The target is 1,4-dihydroxy-6-naphthoate synthase from Eubacteriales, possibly a single domain of it.

Target sequence: MYDDLYCKVFVDTDMDYEKLFALLINCIDGKKEAVNYIITEWCDISVQKNKEYNVEQYLLDSTDFLYWKYYLDIEPHNIEESQYIKNIANLLSCLKGCCKGVIIACDFEDEVNGMM

Starting minibinder: MKITKEELEELLAELQKQGYKIADFSIEDEPGILYLEVDGVTYKFRVADKTPRELRLIIKAIYRMRRRR

Here is the predicted structure of the unmutated complex.
Amino acid sequence: MYDDLYCKVFVDTDMDYEKLFALLINCIDGKKEAVNYIITEWCDISVQKNKEYNVEQYLLDSTDFLYWKYYLDIEPHNIEESQYIKNIANLLSCLKGCCKGVIIACDFEDEVNGMM
Amino acid sequence: MKITKEELEELLAELQKQGYKIADFSIEDEPGILYLEVDGVTYKFRVADKTPRELRLIIKAIYRMRRRR
């Protein structure tokens, strides 16, 4: 039981923004709501270019997610906590199949990792 | 900044009380950069455009990455 189900997901990929956006729509069966936003029946996803991205820093340590190209901000709506966490785990699995790296920043990481 | 320097210091102190071992930190006010030392590694990132909610989660993720499981 968590007070806040918000999560930030860092994504390492060579895909451009539009391709990543399309992948996310497909992974989550979502709809474009606005330029940087996807909506589903159970969450909103903001897809962002990471202002911290720096090629030199990335080349020094590609595992440092703070310097990856993109991140997502995800908020739940109209969903029970356990189902939300399962859905997030499914989304992360889908992204990991197509991206070089995916790191989630949230309070429920252990539960997500247990479902993957 | 969406968070004041004092609020950031309070956030870091609270995380330390919760067991997130942060060896040292410093804050560069302009343009709002946090230098955070965890387990012998210094992480540098912008805090000026982030909320306390976001910063708490990012810092927890850095700590988890360092602890390796």

Every structure and binding effect described here is computed, not measured.

Is the binder with E54Q/R56M/L57M stronger or weaker than its parent, the best design so far? Much weaker, by prediction, so the starting design stays. In the parent's second helix, E54 forms a salt bridge with target K8, R56 pairs with target D107, and L57 rests against target Y6, A105 and C106. The variant cannot be placed reliably on the target, so its contacts are unknown, though removing the charges plausibly costs it.

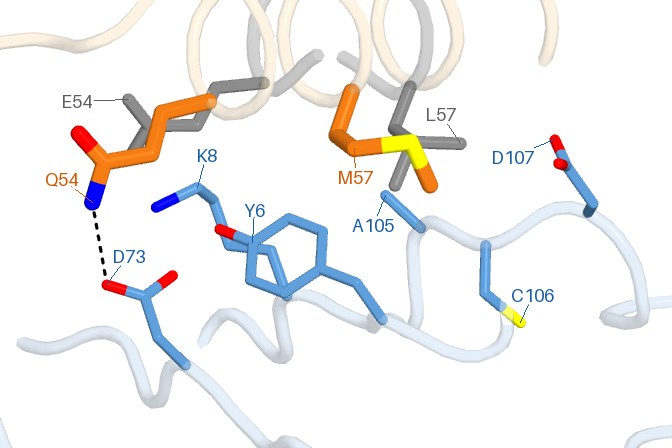
L57M and E54Q near target Y6, K8 and A105, with old side chains gray, new ones orange and target residues blue. Throughout, dashed lines are the polar contacts of just the one model drawn; the discussion ignores those that don't recur across predictions.

Does Y43E/K44M/R53K help, hurt or do nothing? It hurts predicted binding. On the binder's third strand, E43 puts a negative charge beside target D64, where tyrosine had packed, while M44 keeps the backbone hydrogen bond to target Y67. In the helix, K53 still pairs with target D4 but loses E75. Either the repulsion or the lost pairing could be responsible.

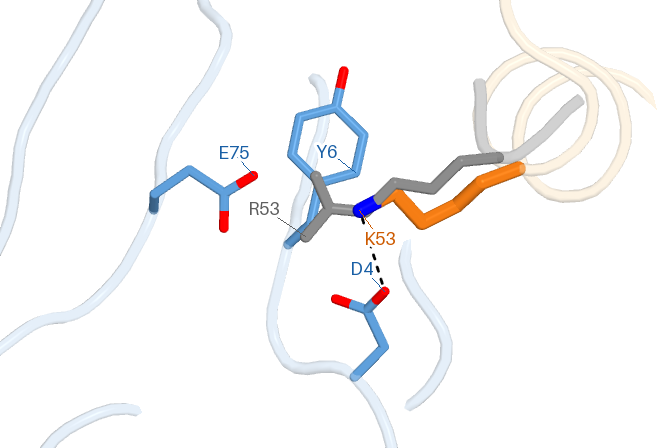
R53K with target D4, Y6 and E75.

True or false: the R46H/R53L design binds about as well as the parent? False; it is predicted to bind worse. H46, on the third strand, trades a salt bridge with target E52 for hydrogen bonds and packing. L53 lies against target D4 and Y6 but has no charge to offer D4 or E75, and binder K60 also loses target D107. Packing seems a poor substitute for charge on this acidic surface.

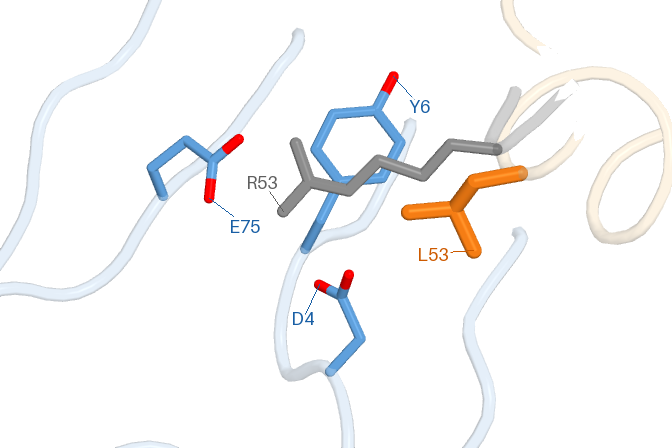
R53L with target D4, Y6 and E75.

What is your verdict on K44E/R53H/M65R: a help, a hindrance or neither? A predicted hindrance. E44 retains the backbone bond to target Y67, and R65, late in the helix, gains a salt bridge to target E109. But H53, probably uncharged, no longer pairs with target D4 or E75, and binder K60 again loses target D107. The new pairing apparently cannot cover the losses.

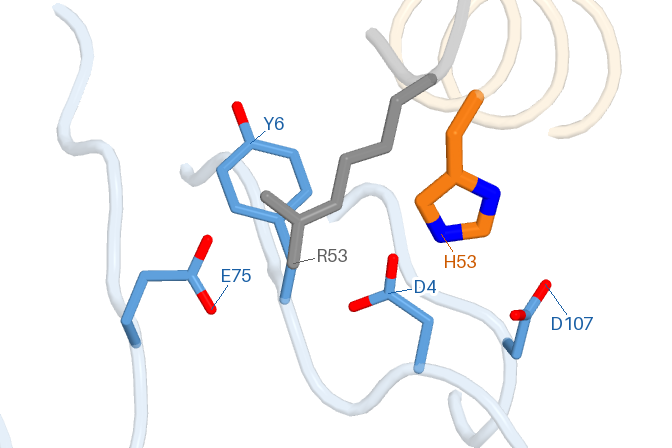
R53H with target D4, Y6, E75 and D107.

Relative to the parent, does R56Q/R64M bind more tightly or more loosely? More loosely, in the prediction. Q56 gives up the salt bridge to target D107 and finds no lasting partner. M64 still touches target E109 but loses arginine's salt bridge to it and hydrogen bond to the target's C106 backbone. This acidic stretch appears to favor positive side chains.

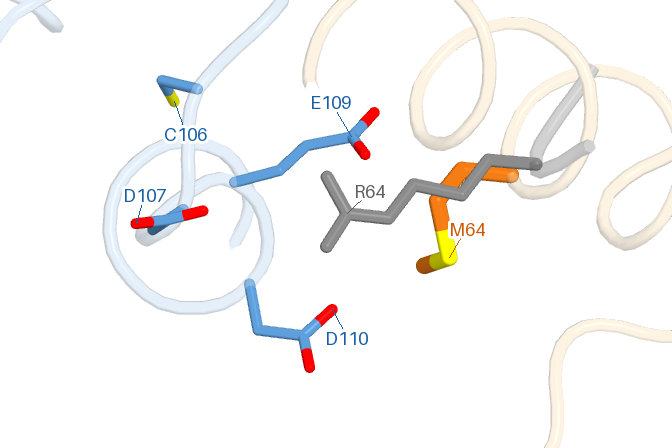
R64M with target C106, D107, E109 and D110.

Which describes F45S/R56M better, a stronger binder or a weaker one? A weaker one, as modelled. Serine removes the third-strand ring that lay against target L66, and neighboring binder K44 and R46 lose their bonds to target Y67 and E52. M56 cannot pair with target D107. The strand and the helix each lose contacts, so the blame cannot be divided.

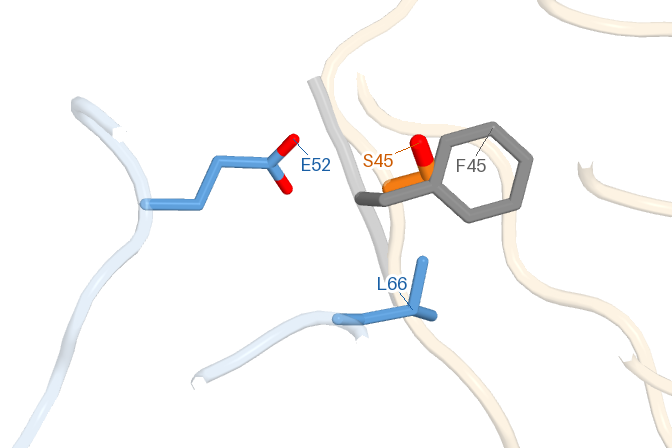
F45S with target E52 and L66.

How would you rate L57V/R69K: helpful, harmful or neutral? Helpful to predicted binding, and this design becomes the parent. The smaller V57 keeps leucine's contacts with target Y6, A105 and C106, while binder R56 now also pairs with target D4. At the binder's tail, where R69 had no steady partner, K69 forms a salt bridge with target D61 and a hydrogen bond with T63. Valine may seat the helix better, but the lysine could also contribute.

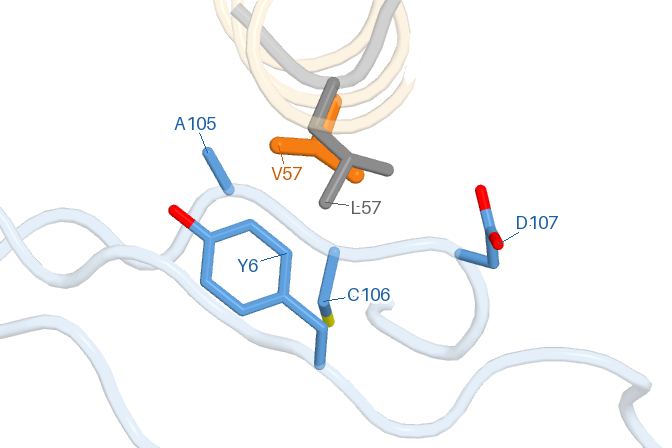
L57V with target Y6, A105, C106 and D107.

Suppose someone claims that K21N/G32Q binds about as well as the parent: is that true? No; predicted binding is worse. Neither loop position 21 nor second-strand position 32 holds a contact with the target, before or after. Binder I62 loses touch with target L66, perhaps through a shift in the fold, but the contacts leave the cause unclear.

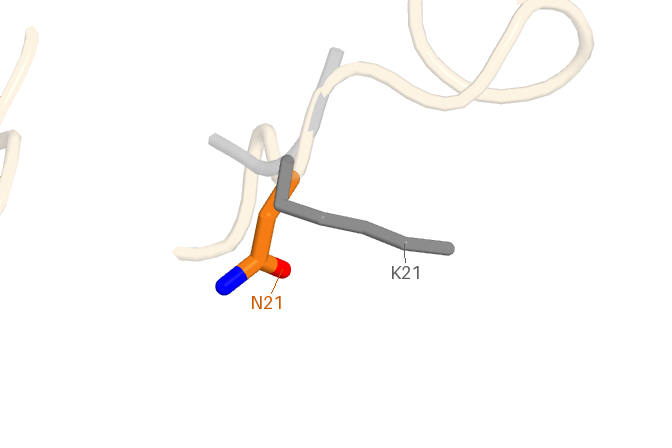
K21N, with no target residue close enough to draw.

Is Y43F/K60R/R64W a help, a hindrance or neither? A hindrance, according to the prediction. F43 keeps target L66 but loses D64. R60 reaches beyond target D107 to pair with E109 and hydrogen-bond to the nearby backbone. W64 lies against target E109 and D110 and hydrogen-bonds to E109, but forfeits the salt bridges the parent's arginine makes with them. That forfeit may outweigh the gains at position 60.

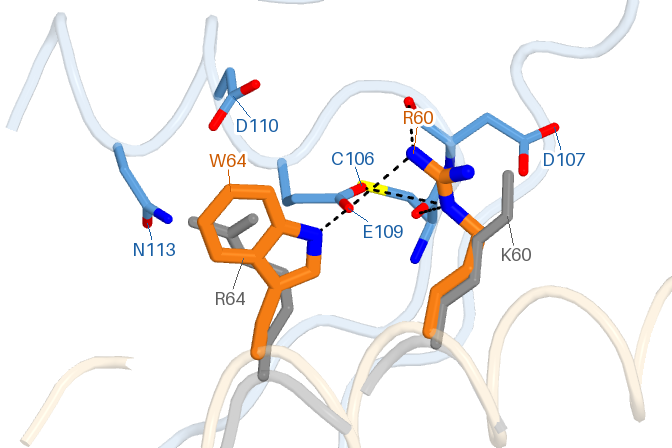
K60R and R64W with target C106, D107, E109 and D110.

Is R46Y/R56F/A61S a tighter or a looser binder than the parent? Far looser, by prediction. Y46 adds packing on target K51 and a backbone bond to E52. F56 only grazes target D107, where arginine paired with it and with D4. S61 hydrogen-bonds to target E109 but brings a polar group against target F65 and A105. Lost charge and a hydroxyl in a greasy spot are both plausible costs.

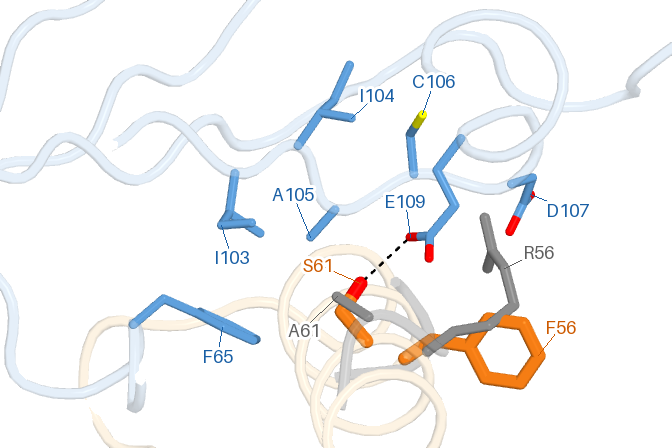
A61S and R56F with target F65, A105, D107 and E109.

Would you call K44L/A61V stronger or weaker than the parent? Much weaker, as computed. L44 loses the backbone bond to target Y67. V61 touches target F65 and A105 as alanine did, yet binder Y43 and I62 both come away from target L66. The extra bulk may wedge the surfaces apart, although the strand mutation could play a part.

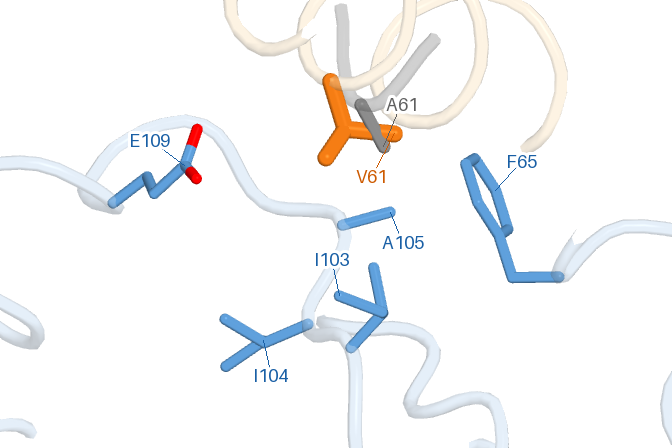
A61V with target F65, I103 and A105.

Does R53K/V57I/M65W help, hurt or leave binding alone? It hurts predicted binding badly. K53 this time keeps all of arginine's partners, I57 adds target C7, and W65 spreads from target F65 onto T63 and I103. The only loss is binder R56's salt bridge to target D4. The contacts hardly explain so large a drop; the bigger side chains may crowd the helix.

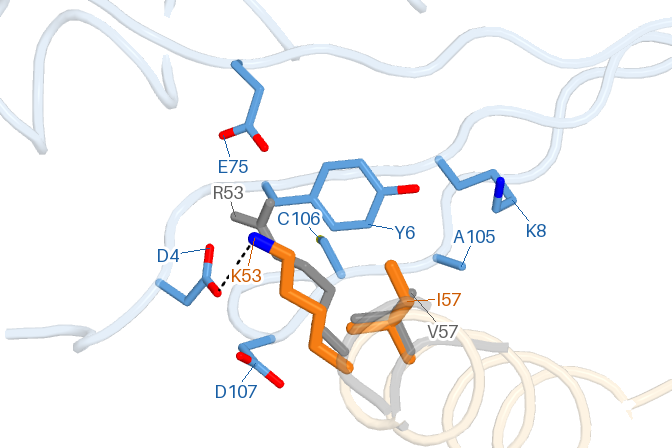
V57I and R53K with target D4, Y6, E75, A105 and C106.

True or false: E54N/M65L and the parent bind about equally? False; the variant is expected to bind worse. L65 meets target F65 just as methionine did. N54 escapes glutamate's repulsion from target D73 and hydrogen-bonds to Y6, but gives up the K8 salt bridge and the packing on Y6 and K8. Those contacts seem worth the nearby like charge.

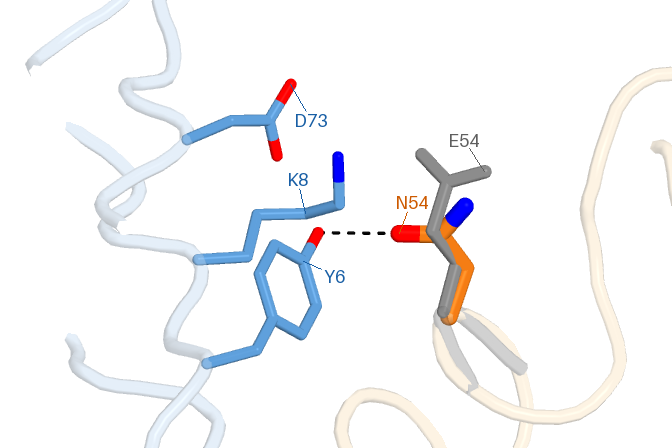
E54N with target Y6, K8 and D73.

Where do you come down on K44W/V57K: help, hindrance or neither? Hindrance, in the prediction. W44 keeps the backbone bond and adds packing against target Q57 and Y67. K57 retains valine's contacts and pairs with target D4 and D107, but binder R56 loses those same partners. The lysine seems merely to displace its neighbor while putting charge into a nonpolar site.

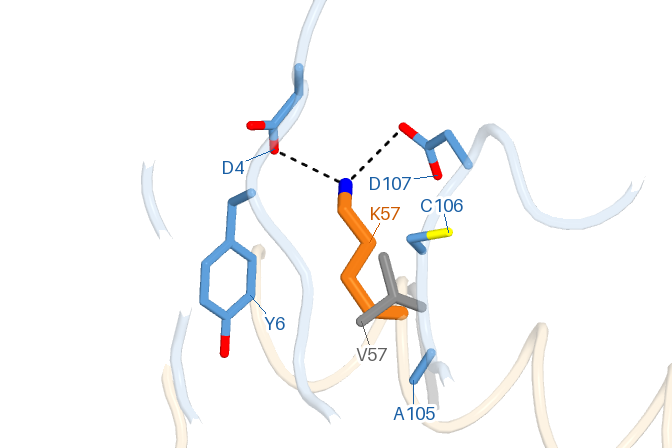
V57K with target D4, Y6, A105 and D107.

Compared with the parent, is R46Q/R56E tighter or looser? Looser, as modelled. Q46 stays against target E52 and adds a backbone bond. E56 replaces the salt bridges to target D4 and D107 with a like charge beside D107, and binder R53 switches from target E75 to D107. The charge reversal is the likelier culprit.

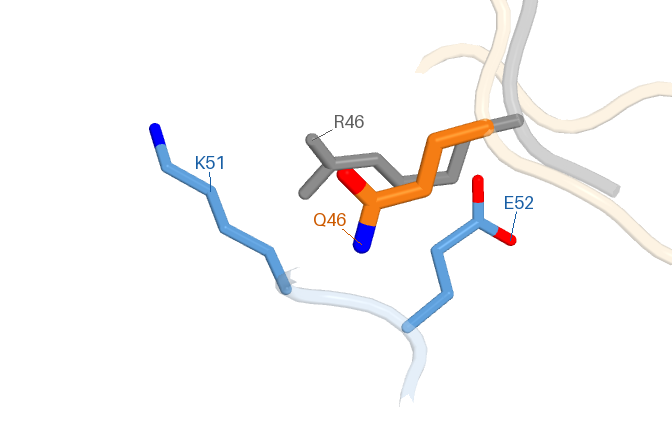
R46Q with target K51 and E52.

Is K50R/E54D the stronger or the weaker binder beside its parent? The weaker by far, in the prediction. In the loop before the helix, K50 only brushes target E52, whereas R50 brings its positive charge near target K8. The shorter D54 still pairs with K8 but loses glutamate's packing on it and on target Y6. Both repulsion and reduced reach may matter.

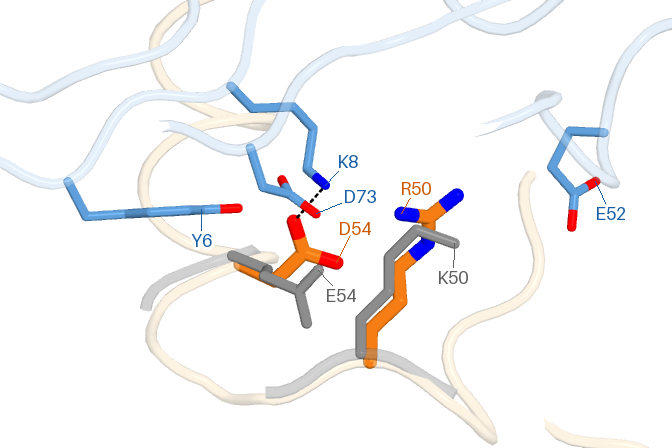
E54D and K50R with target Y6, K8, E52 and D73.

How does L12M/D24N/R46S rate: helpful, harmful or neutral? Helpful, by prediction, so it becomes the parent. Positions 12 and 24, in the first helix and first strand, stay clear of the target. S46 exchanges arginine's packing on target E52 for a backbone hydrogen bond. Histidine, tyrosine and glutamine made that bond in designs that lost, so it cannot simply take the credit; the distant mutations may matter too.

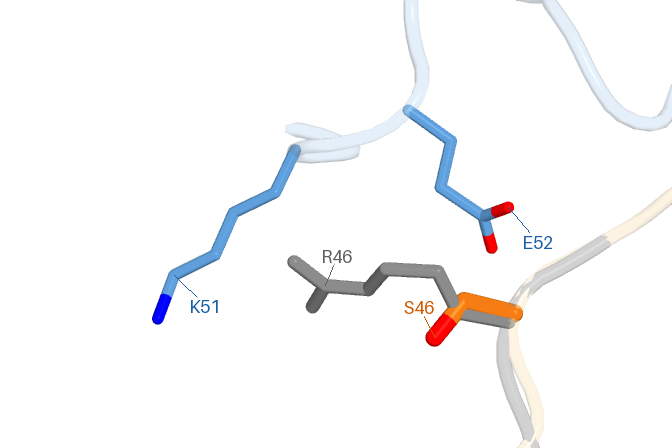
R46S with target K51 and E52.

Is it true that P31E/L55V binds about as well as the parent? No; it is predicted to bind better, and takes over as parent. Neither loop position 31 nor helix position 55 has a steady target contact in either design. Binder K44 and K69 even lose their hydrogen bonds to target Y67 and T63. The contacts do not explain the gain, which may arise within the binder's fold.

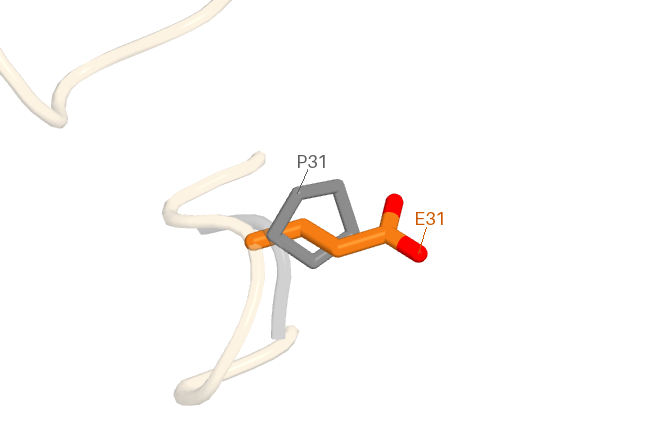
P31E, with no target residue close enough to draw.

What do you make of I58R/R64H: a help, a hindrance or neither? A severe hindrance to predicted binding, and the parent stays. I58 sits against target K8 and F10, and R64 pairs with target E109 and D110. The variant yields no trustworthy bound structure. Arginine would plausibly be unwelcome beside that lysine and aromatic ring, and histidine would probably give up the charge pairing.

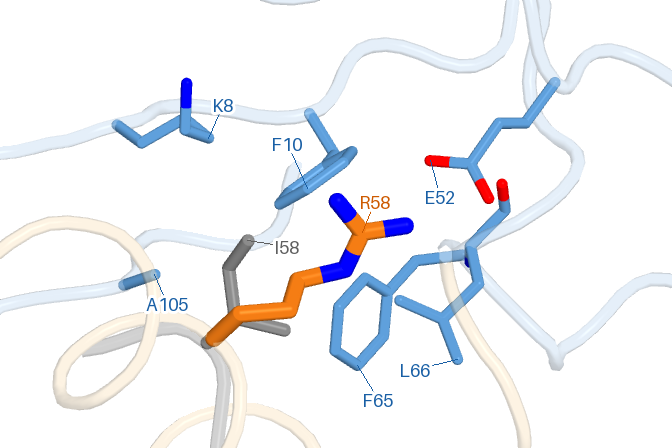
I58R, laid onto the parent's pose, with target K8, F10, F65 and L66.

The best design overall carries L12M/D24N/P31E/R46S/L55V/L57V/R69K. It has a confidently modelled interface and is predicted to bind far better than the start.

Final sequence: MKITKEELEELMAELQKQGYKIANFSIEDEEGILYLEVDGVTYKFSVADKTPREVRVIIKAIYRMRRRK

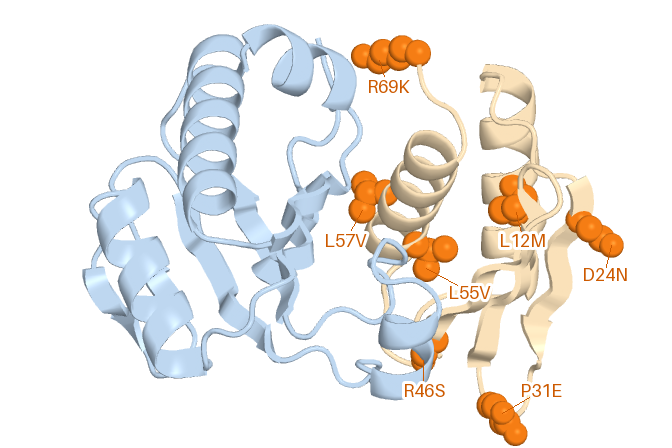
The final complex, with the target pale blue, the binder pale orange and side chains that differ from the start as orange spheres.

The predictions favor a helix with a compact nonpolar center. Binder V57 and A61 cover target Y6, A105, C106 and F65, while I58 meets target K8 and F10, and I62 and M65 meet target F65. Beside the helix, aromatic Y43 and F45 join I62 on target L66, and S46 bonds through the backbone to target E52.

Around that center, the predictions favor matched charges: binder R53 for target D4 and E75, R56 for D4 and D107, K60 for D107, R64 for E109 and D110, and K50 for E52. Binder position 54 appears to need glutamate's charge and reach for target K8 and Y6.

They argue against enlarging binder positions 57 and 61, putting charge at 57 or 58, removing the arginines at 53, 56 and 64, or placing acids at 43 and 56. Since the mutations always come in groups, these preferences are inferences, and extra contacts alone do not ensure better predicted binding.